Q: The target is a sigma factor-like helix-turn-helix DNA-binding protein from Weissella confusa: MVEALSVLPDIERKVILLKYIQVLQWFAVSDRLHLSERRLQQIMHKALNDFGIAYSETLREKPQERL

The starting binder is an antibody Fv: VH: QVQLQETGGGLVQPGGSMKISCVTSGFTFNYDAASWVRQSPGKGLEWVAEIFHLGGEVTTYYAPSVKGRFTVSRDDSQNMVYLQMNNLRAEDTGIYYCAQDEGDIGGMAYWGQGTTVTVSS VL: DIVLTQTPLTLPVSPGQRATISCRASQSLKDYDDDQLNWYQQKPGQPPKLLVHAANNVVSGVPARFSGSGSGTDFTLTIHPVEPEDFATYYCQQGLGNVLTFGGGTKLEIK

This is the structural model for those sequences.
């Protein structure tokens, strides 16, 4: 999990951390990062894809519980 | 292959209401943003509204010219996007296109053929 | 709203020549990594077709004679060489804000 997050582009990691770790509402993420919600959607779409690739590589190196 | 198809256009009187629909077929991007874009005869493109999912929440935005009169909605189980248009004006006349983004590229990659809405006495 | 001003309104060119279409934004379209500007082609009786996204990324299947350039507030679509099938109207569109806007269009005409 943490290893997969560490390889993401900075903006993708920031959006994930603000939304899902700090549990901010989307409007607050938008204000904090100075990004429109449309841009956040596009960034999240890319982040989920990038995270899925990175997480799969982590599972191959350390066979662990899959999501 | 992705295809979009608009339906429901026609003639309506000023002050009237109309609902138009967009159905997708083939490979669909229900997560990606869907937009309504209109074009008056002989004029340019005007973005009207959009709807997208953001972290499991449905989000909508409207052009100032239609905000408060138009409502965009979706039915993901039927691959439908709708535009409810109330209190219609002559300047709302035009061809209404349904458009959809593809993945993270941020542009409207898929377009329907359009449906014509005419607001006239 | 972000205003996009396209110039020229009409661009007469001959096949084989270079066409240069300008789009100027009322504010910078840059966010984080990219400029949030797209280009579309529209032929009569057809919906628009996406050509370029994020200012300079040409969409797969679009001919190599199309290119996008620019940054911040000033953007250019270039067609070189112009082919007969390229005579159409071209629109820029910004995706930076929650309210999207199009430019007024540039009609590419046979000279």
């Amino acid at each position: 999990m943490v290893e997969a997050l560490s390889v993401l582009p900075d903006i993708e990691r920031k959006v994930i951390l603000l939304k899902y770790i700090q549990v901010l509402q989307w409007f607050a993420v938008s204000d904090r990062l100075h990004l429109s919600e449309r841009r956040l959607q596009q960034i999240m779409h890319k982040a989920l894809n990038d995270f899925g690739i990175a997480y799969s590589e982590t599972l191959r190196e350390k066979p662990q519980e899959r999501l | 292959q992705v295809q979009l198809q608009e339906t429901g256009g026609g003639l309506v009187q000023p002050g009237g209401s109309m609902k138009i629909s967009c159905v997708t077929s083939g490979f669909t991007f229900n997560y990606d943003a869907a937009s309504w874009v209109r074009q008056s005869p002989g004029k340019g493109l005007e973005w009207v509204a959009e709807i997208f999912h953001l972290g499991g929440e449905v989000t909508t935005y409207y052009a100032p010219s239609v905000k408060g009169r138009f409502t965009v909605s979706r039915d993901d189980s039927q691959n439908m996007v709708y535009l409810q248009m109330n209190n219609l004006r002559a300047e709302d006349t035009g061809i209404y296109y349904c458009a959809q983004d593809e993945g993270d590229i941020g542009g409207m990659a898929y377009w329907g053929q359009g449906t014509t809405v005419t607001v006239s006495s | 709203d972000i205003v996009l001003t396209q110039t020229p309104l009409t661009l007469p060119v001959s096949p084989g020549q270079r066409a240069t279409i300008s789009c100027r934004a009322s504010q910078s379209l840059k966010d984080y990594d990219d400029d949030q500007l797209n280009w579309y082609q529209q032929k009569p009786g057809q919906p628009p077709k996406l050509l370029v996204h994020a200012a300079n990324n040409v969409v797969s299947g679009v001919p190599a004679r199309f290119s996008g350039s620019g940054s911040g507030t000033d953007f250019t679509l270039t067609i070189h060489p112009v082919e007969p099938e390229d005579f159409a109207t071209y629109y820029c569109q910004q995706g930076l804000g929650n309210v999207l806007t199009f430019g007024g269009g540039t009609k590419l005409e046979i000279k």

What does the site look like?

A: It is mostly helical, centred on target residues L35 to N49. At the start, heavy E50 and heavy D101 form salt bridges with R38, light D31 pairs with R39, and heavy F52 and heavy L54 rest against E37 and Q41. Numbering is sequential along each chain, and residues without a heavy or light label are the target's. None of these binders has been made or tested; all structures and outcomes are predictions.

Q: How do heavy D104N, light Y32S and light G97A change affinity?

A: They probably leave it unchanged, so the start remains the running best. Heavy 104 moves from K46 to H45, light S32 only grazes I11, and heavy D101 loses its salt bridge, with no net predicted cost.

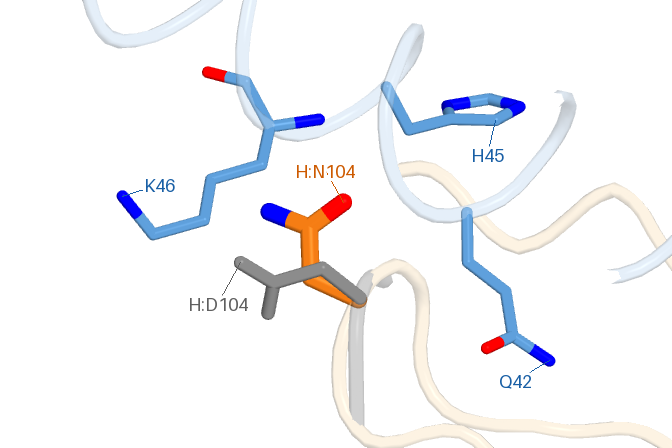
Heavy D104N near Q42, H45 and K46, with the old side chain gray, the new one orange and target residues blue. These views use one predicted model apiece and draw its polar contacts as dashes; a bond that most other predictions lack is treated as absent in the text.

Q: How does a design with heavy Y31N, heavy D104P and light L100V compare?

A: It is predicted to bind much like the start, which stays. Heavy 31 gives up Q41 and hydrogen-bonds to H45, while the shorter light V100 nearly loses R38. New contacts with M44 and H45 may compensate.

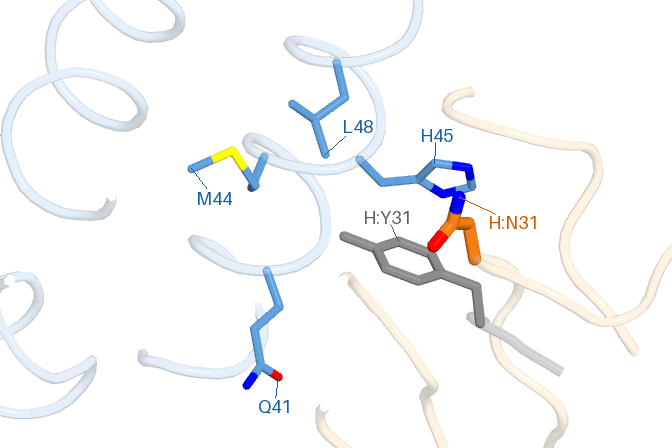
Heavy Y31N with Q41, M44, H45 and L48.

Q: Would heavy Y31A, heavy D101M and light Y32T disrupt binding?

A: No, predicted binding looks undisturbed, and the start stays. Heavy A31 has no lasting contact, heavy M101 trades the R38 salt bridge for packing, and light T32 touches both I11 and L35. Neither tyrosine seems essential here.

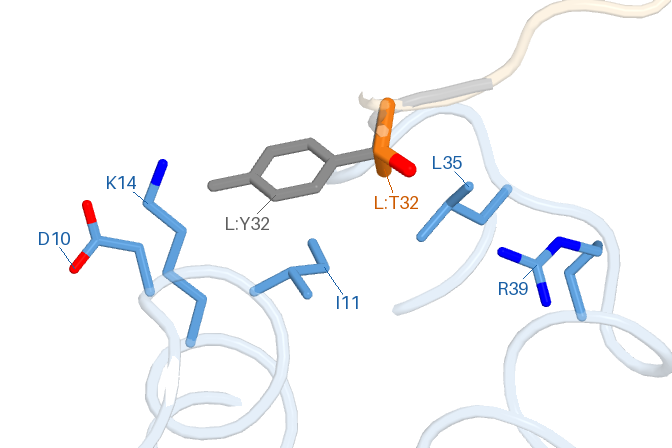
Light Y32T with D10, I11, K14, L35 and R39.

Q: Do heavy F52L, heavy G106D and light G97L make a gain-of-binding design?

A: No, the computed effect is neutral, so they are set aside. The pose shifts: heavy 52 loses Q41, heavy D106 meets Q42, and heavy E57 reaches W26. Gains and losses appear to cancel.

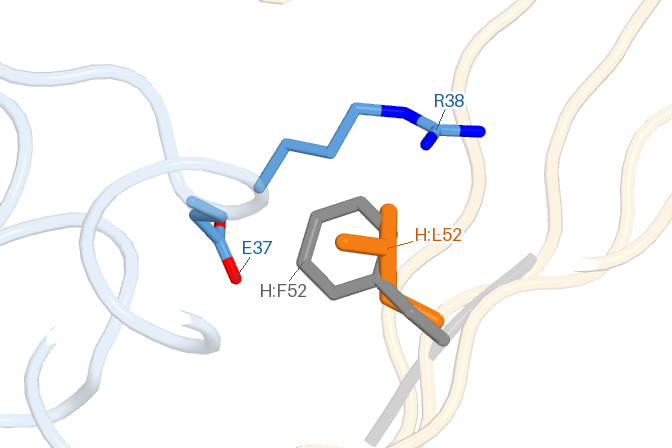
Heavy F52L by E37 and R38, with the old binder laid onto the new pose.

Q: Which way does affinity move with heavy L54M, light N98Q and light L100N?

A: Downward, in the prediction. Heavy M54 keeps W26 and Q41 but loses E37 and L40. Both new light residues hydrogen-bond to R38, yet light 98 releases the E37 backbone and heavy D101 loses its salt bridge. A looser hold around E37 may contribute.

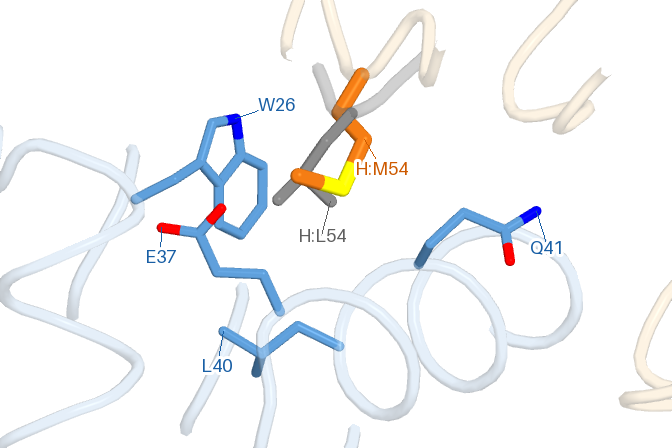
Heavy L54M with W26, E37, L40 and Q41.

Q: What do heavy Y31N, heavy D32S and light L96D do to affinity?

A: They are predicted to raise it, making this the running best. Heavy N31 and heavy S32 only brush H45, and light 96 keeps its backbone hydrogen bond to S36. The pose shifts, bringing heavy L54 onto M44 and H45, and heavy Y61 to the R38 backbone. That reseating may be the benefit, though no single change can be credited.

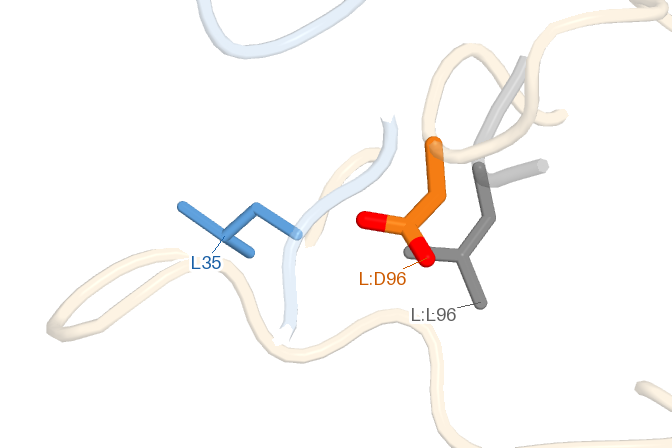
Light L96D near L35.

Q: How does a design with heavy D104S, light D96T and light L100W compare with the running best?

A: It is predicted to bind far more weakly. Heavy 104 loses H45, light 96 loses its bond to S36, and the backbones of light G95 and light G97 release R38. The bulky tryptophan still lies against R38 and may displace that loop.

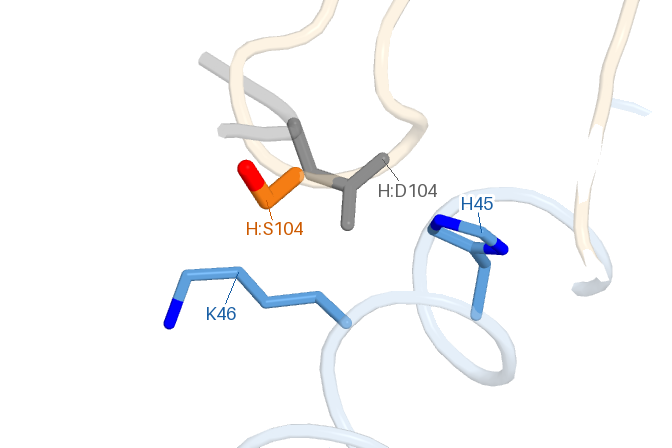
Heavy D104S with H45 and K46.

Q: Would heavy F52L, light N98L and light L100Q disrupt binding?

A: Yes, severely, according to the prediction. No reliable pose emerges, so the new contacts are unknown. Previously, heavy F52 rested on Q41, light L100 rested on R38, and light N98 made a hydrogen bond to the R38 backbone, which a leucine side chain cannot do.

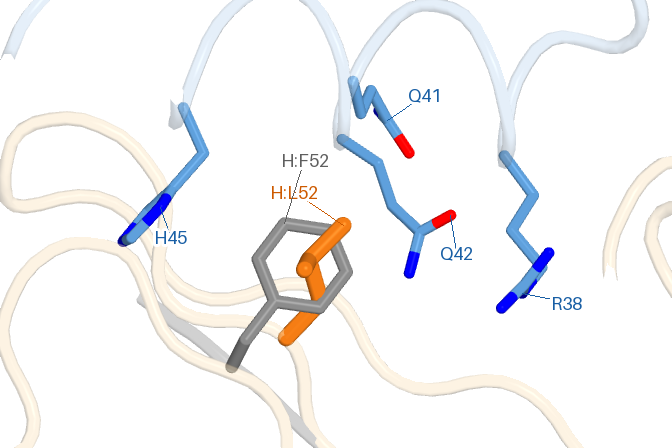
Heavy F52L with R38, Q41, Q42 and H45, the variant laid onto the earlier pose.

Q: Should heavy A33L, heavy E50D and heavy D104E count as a gain?

A: No, this design loses predicted binding. Heavy L33 makes little contact, and heavy D50 keeps the R38 salt bridge. The longer heavy E104 trades H45 for a hydrogen bond to N49 and approaches the target's D50, where like charges may repel.

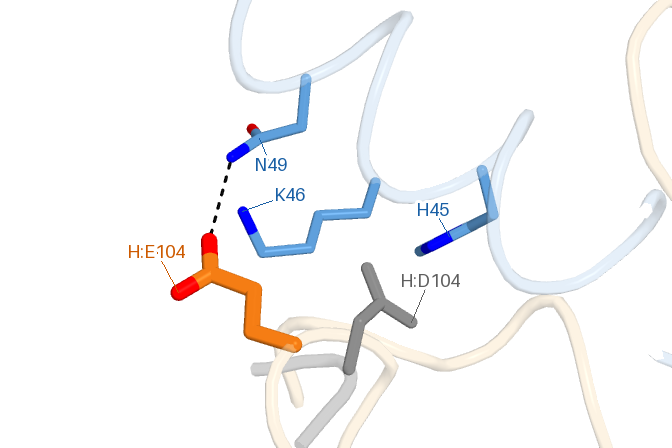
Heavy D104E with H45, K46 and N49.

Q: In which direction does light D31P move affinity?

A: Predicted affinity stays put, and so does the running best. Proline gives up the salt bridge to R39, but light D33 takes it over, suggesting that a neighbouring acid can do the same job.

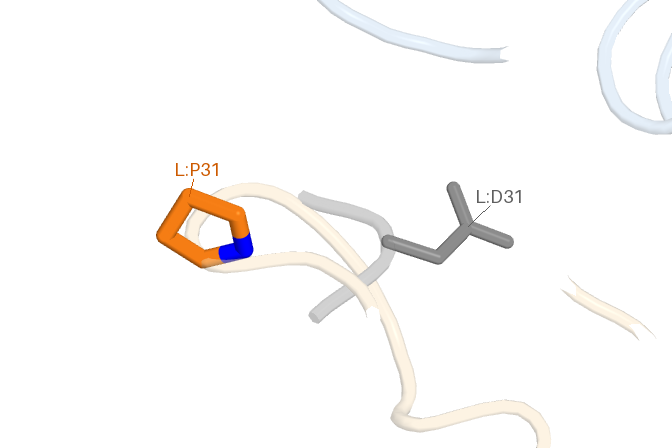
Light D31P, with the old binder laid onto the new pose.

Q: How does heavy D104G change affinity?

A: It raises predicted affinity, and the change is carried forward. The aspartate touched H45 and K46, whereas glycine only skims them. Elsewhere, heavy E57 gains a salt bridge to K19, heavy N31 reaches L48, and heavy F52 meets R38. Removing the side chain plausibly lets the heavy chain settle better, even though some hydrogen bonds go.

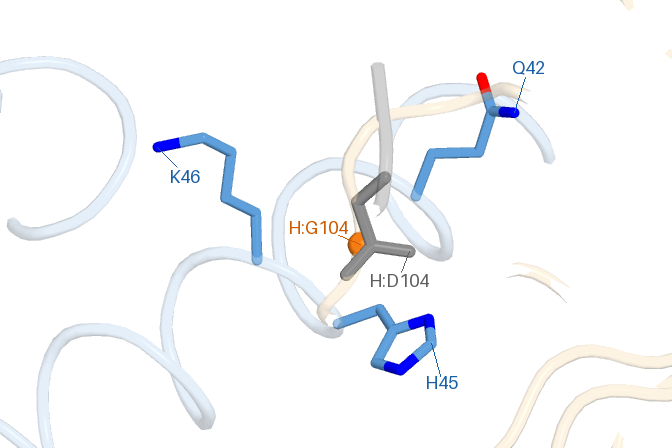
Heavy D104G with Q42, H45 and K46.

Q: Describe binding with heavy A33V, light Y32V and light N98D.

A: It is modelled as weaker than the running best. Heavy V33 adds packing against H45, but light V32 has no hydroxyl to bond with D10, and light D98 loses the R38 backbone. Aspartate lacks asparagine's side-chain hydrogen-bond donor, which may matter here.

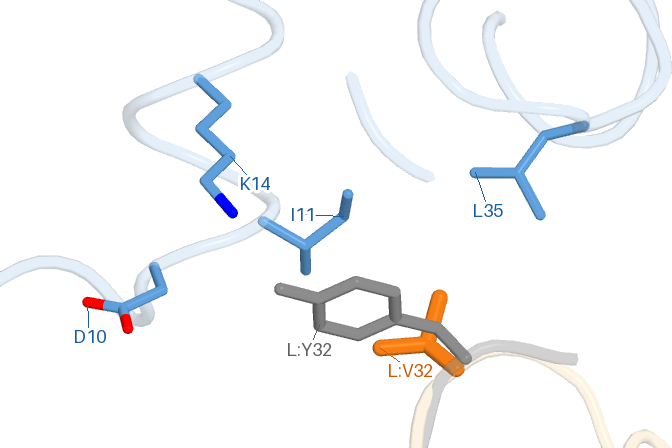
Light Y32V with D10, I11, K14 and L35.

Q: Would heavy S32L, heavy G103P and light Y32W disturb binding?

A: Yes, predicted binding falls sharply, and the binder sits in a different pose. Light 32 leaves D10 and I11 for K19, Y20, W26 and M44, while heavy L32 lands on L35 and heavy P103 on H34. Added bulk or a stiffer loop may be incompatible with the earlier arrangement.

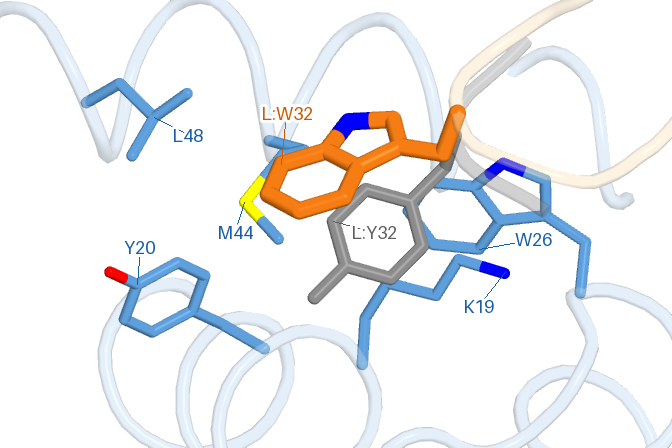
Light Y32W with K19, Y20, W26, M44 and L48, the old binder laid onto the new pose.

Q: Is a design with heavy E50D, light N98M and light L100Y a gain?

A: No, it is expected to lose binding. All three positions still engage R38, and the salt bridge survives. Light 98 and heavy Y61 no longer bond to the R38 backbone, but other contacts form, so the explanation is uncertain.

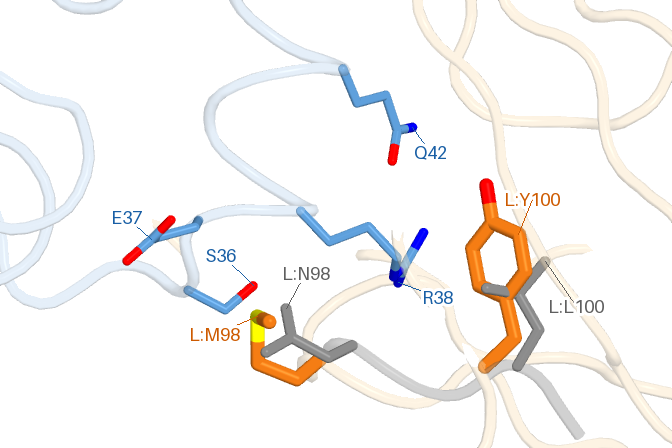
Light N98M and light L100Y with S36, E37, R38 and Q42.

Q: Where does affinity go with light L100E?

A: Essentially nowhere in the prediction, so the running best stands. Glutamate adds a salt bridge to R38, which already pairs with heavy E50. The cost of burying another charge may offset the attraction.

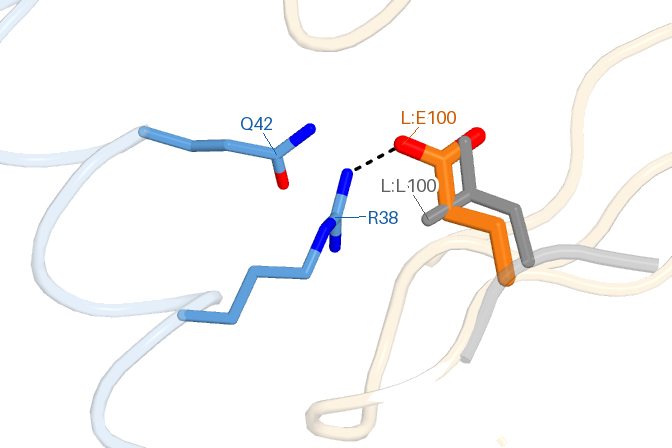
Light L100E with R38 and Q42.

Q: How do heavy L54I, light G97S and light L100V affect affinity?

A: They are expected to raise it, giving a new running best. Heavy I54 keeps M44 and H45 but drops Q41, light 97 loses its backbone bond to R38, and light V100 stays against R38. The benefit may lie elsewhere: the heavy G104 backbone now bonds to H45, and light Y32 bonds to K14. The individual contributions cannot be separated.

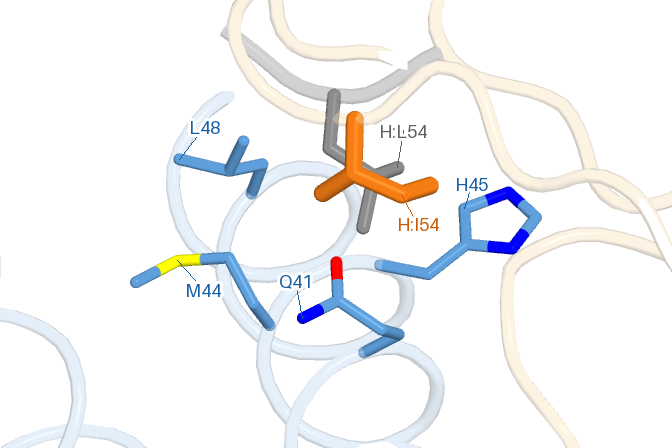
Heavy L54I with Q41, M44, H45 and L48.

Q: How does binding compare with heavy E57K, heavy G104S and light V99P in place?

A: It is predicted to be far weaker. Reversing the charge at heavy 57 removes the K19 salt bridge and the W26 hydrogen bond. Heavy S104 touches H45 and K46 but lacks the backbone bond. Light P99 makes no lasting contact, yet may distort its loop, since light N98 releases the backbones of E37 and R38.

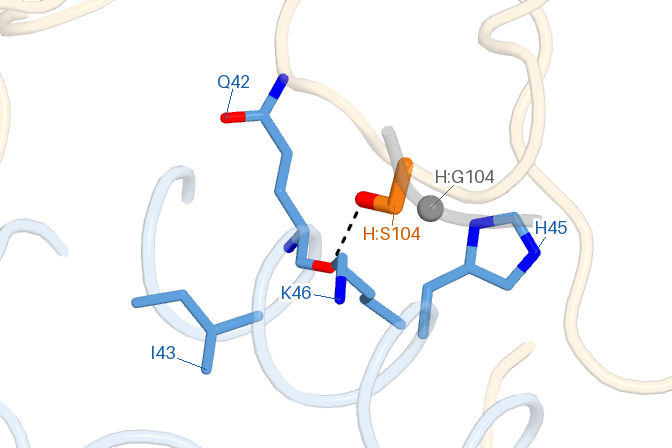
Heavy G104S with Q42, I43, H45 and K46.

Q: Would heavy G104L disrupt binding?

A: Yes, the computed loss is large. The backbone bond to H45 disappears, and leucine finds no stable contact to replace it. Glycine may allow a close approach or a loop shape that leucine cannot manage.

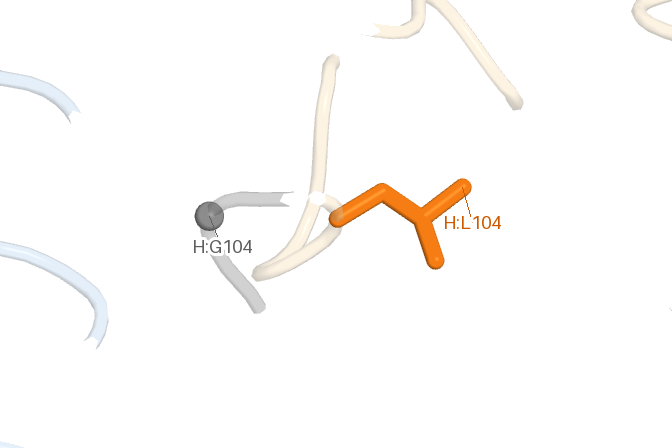
Heavy G104L, with the old binder laid onto the new pose.

Q: Which design is best overall?

A: The one carrying heavy Y31N, D32S, L54I and D104G with light L96D, G97S and L100V. It is predicted to bind far better than the start, with a confidently modelled interface.

Its sequence is: VH: QVQLQETGGGLVQPGGSMKISCVTSGFTFNNSAASWVRQSPGKGLEWVAEIFHIGGEVTTYYAPSVKGRFTVSRDDSQNMVYLQMNNLRAEDTGIYYCAQDEGGIGGMAYWGQGTTVTVSS VL: DIVLTQTPLTLPVSPGQRATISCRASQSLKDYDDDQLNWYQQKPGQPPKLLVHAANNVVSGVPARFSGSGSGTDFTLTIHPVEPEDFATYYCQQGDSNVVTFGGGTKLEIK

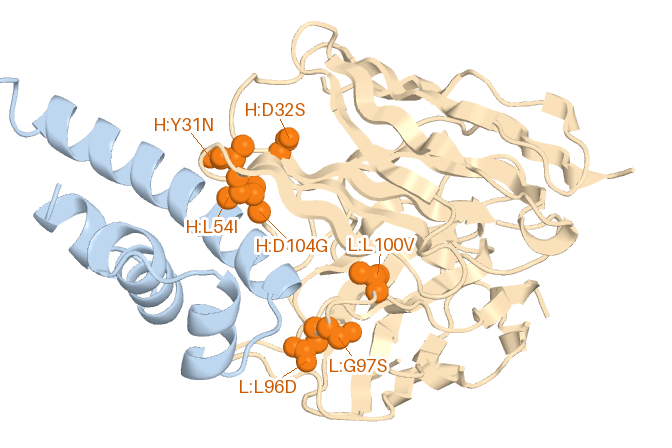
The final complex, with the target pale blue, the binder pale orange and side chains that differ from the start as orange spheres.

Q: What does this target want from a binder?

A: The predictions favor surrounding R38 with an acid at heavy 50, aromatic rings at heavy 52 and heavy 61, and a modest side chain such as valine at light 100. An extra acid at light 100 brings no clear gain. Asparagine at light 98 holds the target backbone, and every design replacing it fares worse, although always alongside other changes.

Around that centre, they favor an acid at or near light 31 for R39, another at heavy 57 for K19, a branched hydrophobic residue at heavy 54 against M44 and H45, and tyrosine at light 32 for D10, I11 and K14.

The clearest single preference is glycine at heavy 104, beside H45, where it beats aspartate and far outdoes leucine. With less certainty, because the changes come in groups, the predictions argue against large aromatics at light 100, a positive charge at heavy 57, and prolines at heavy 103 or light 99.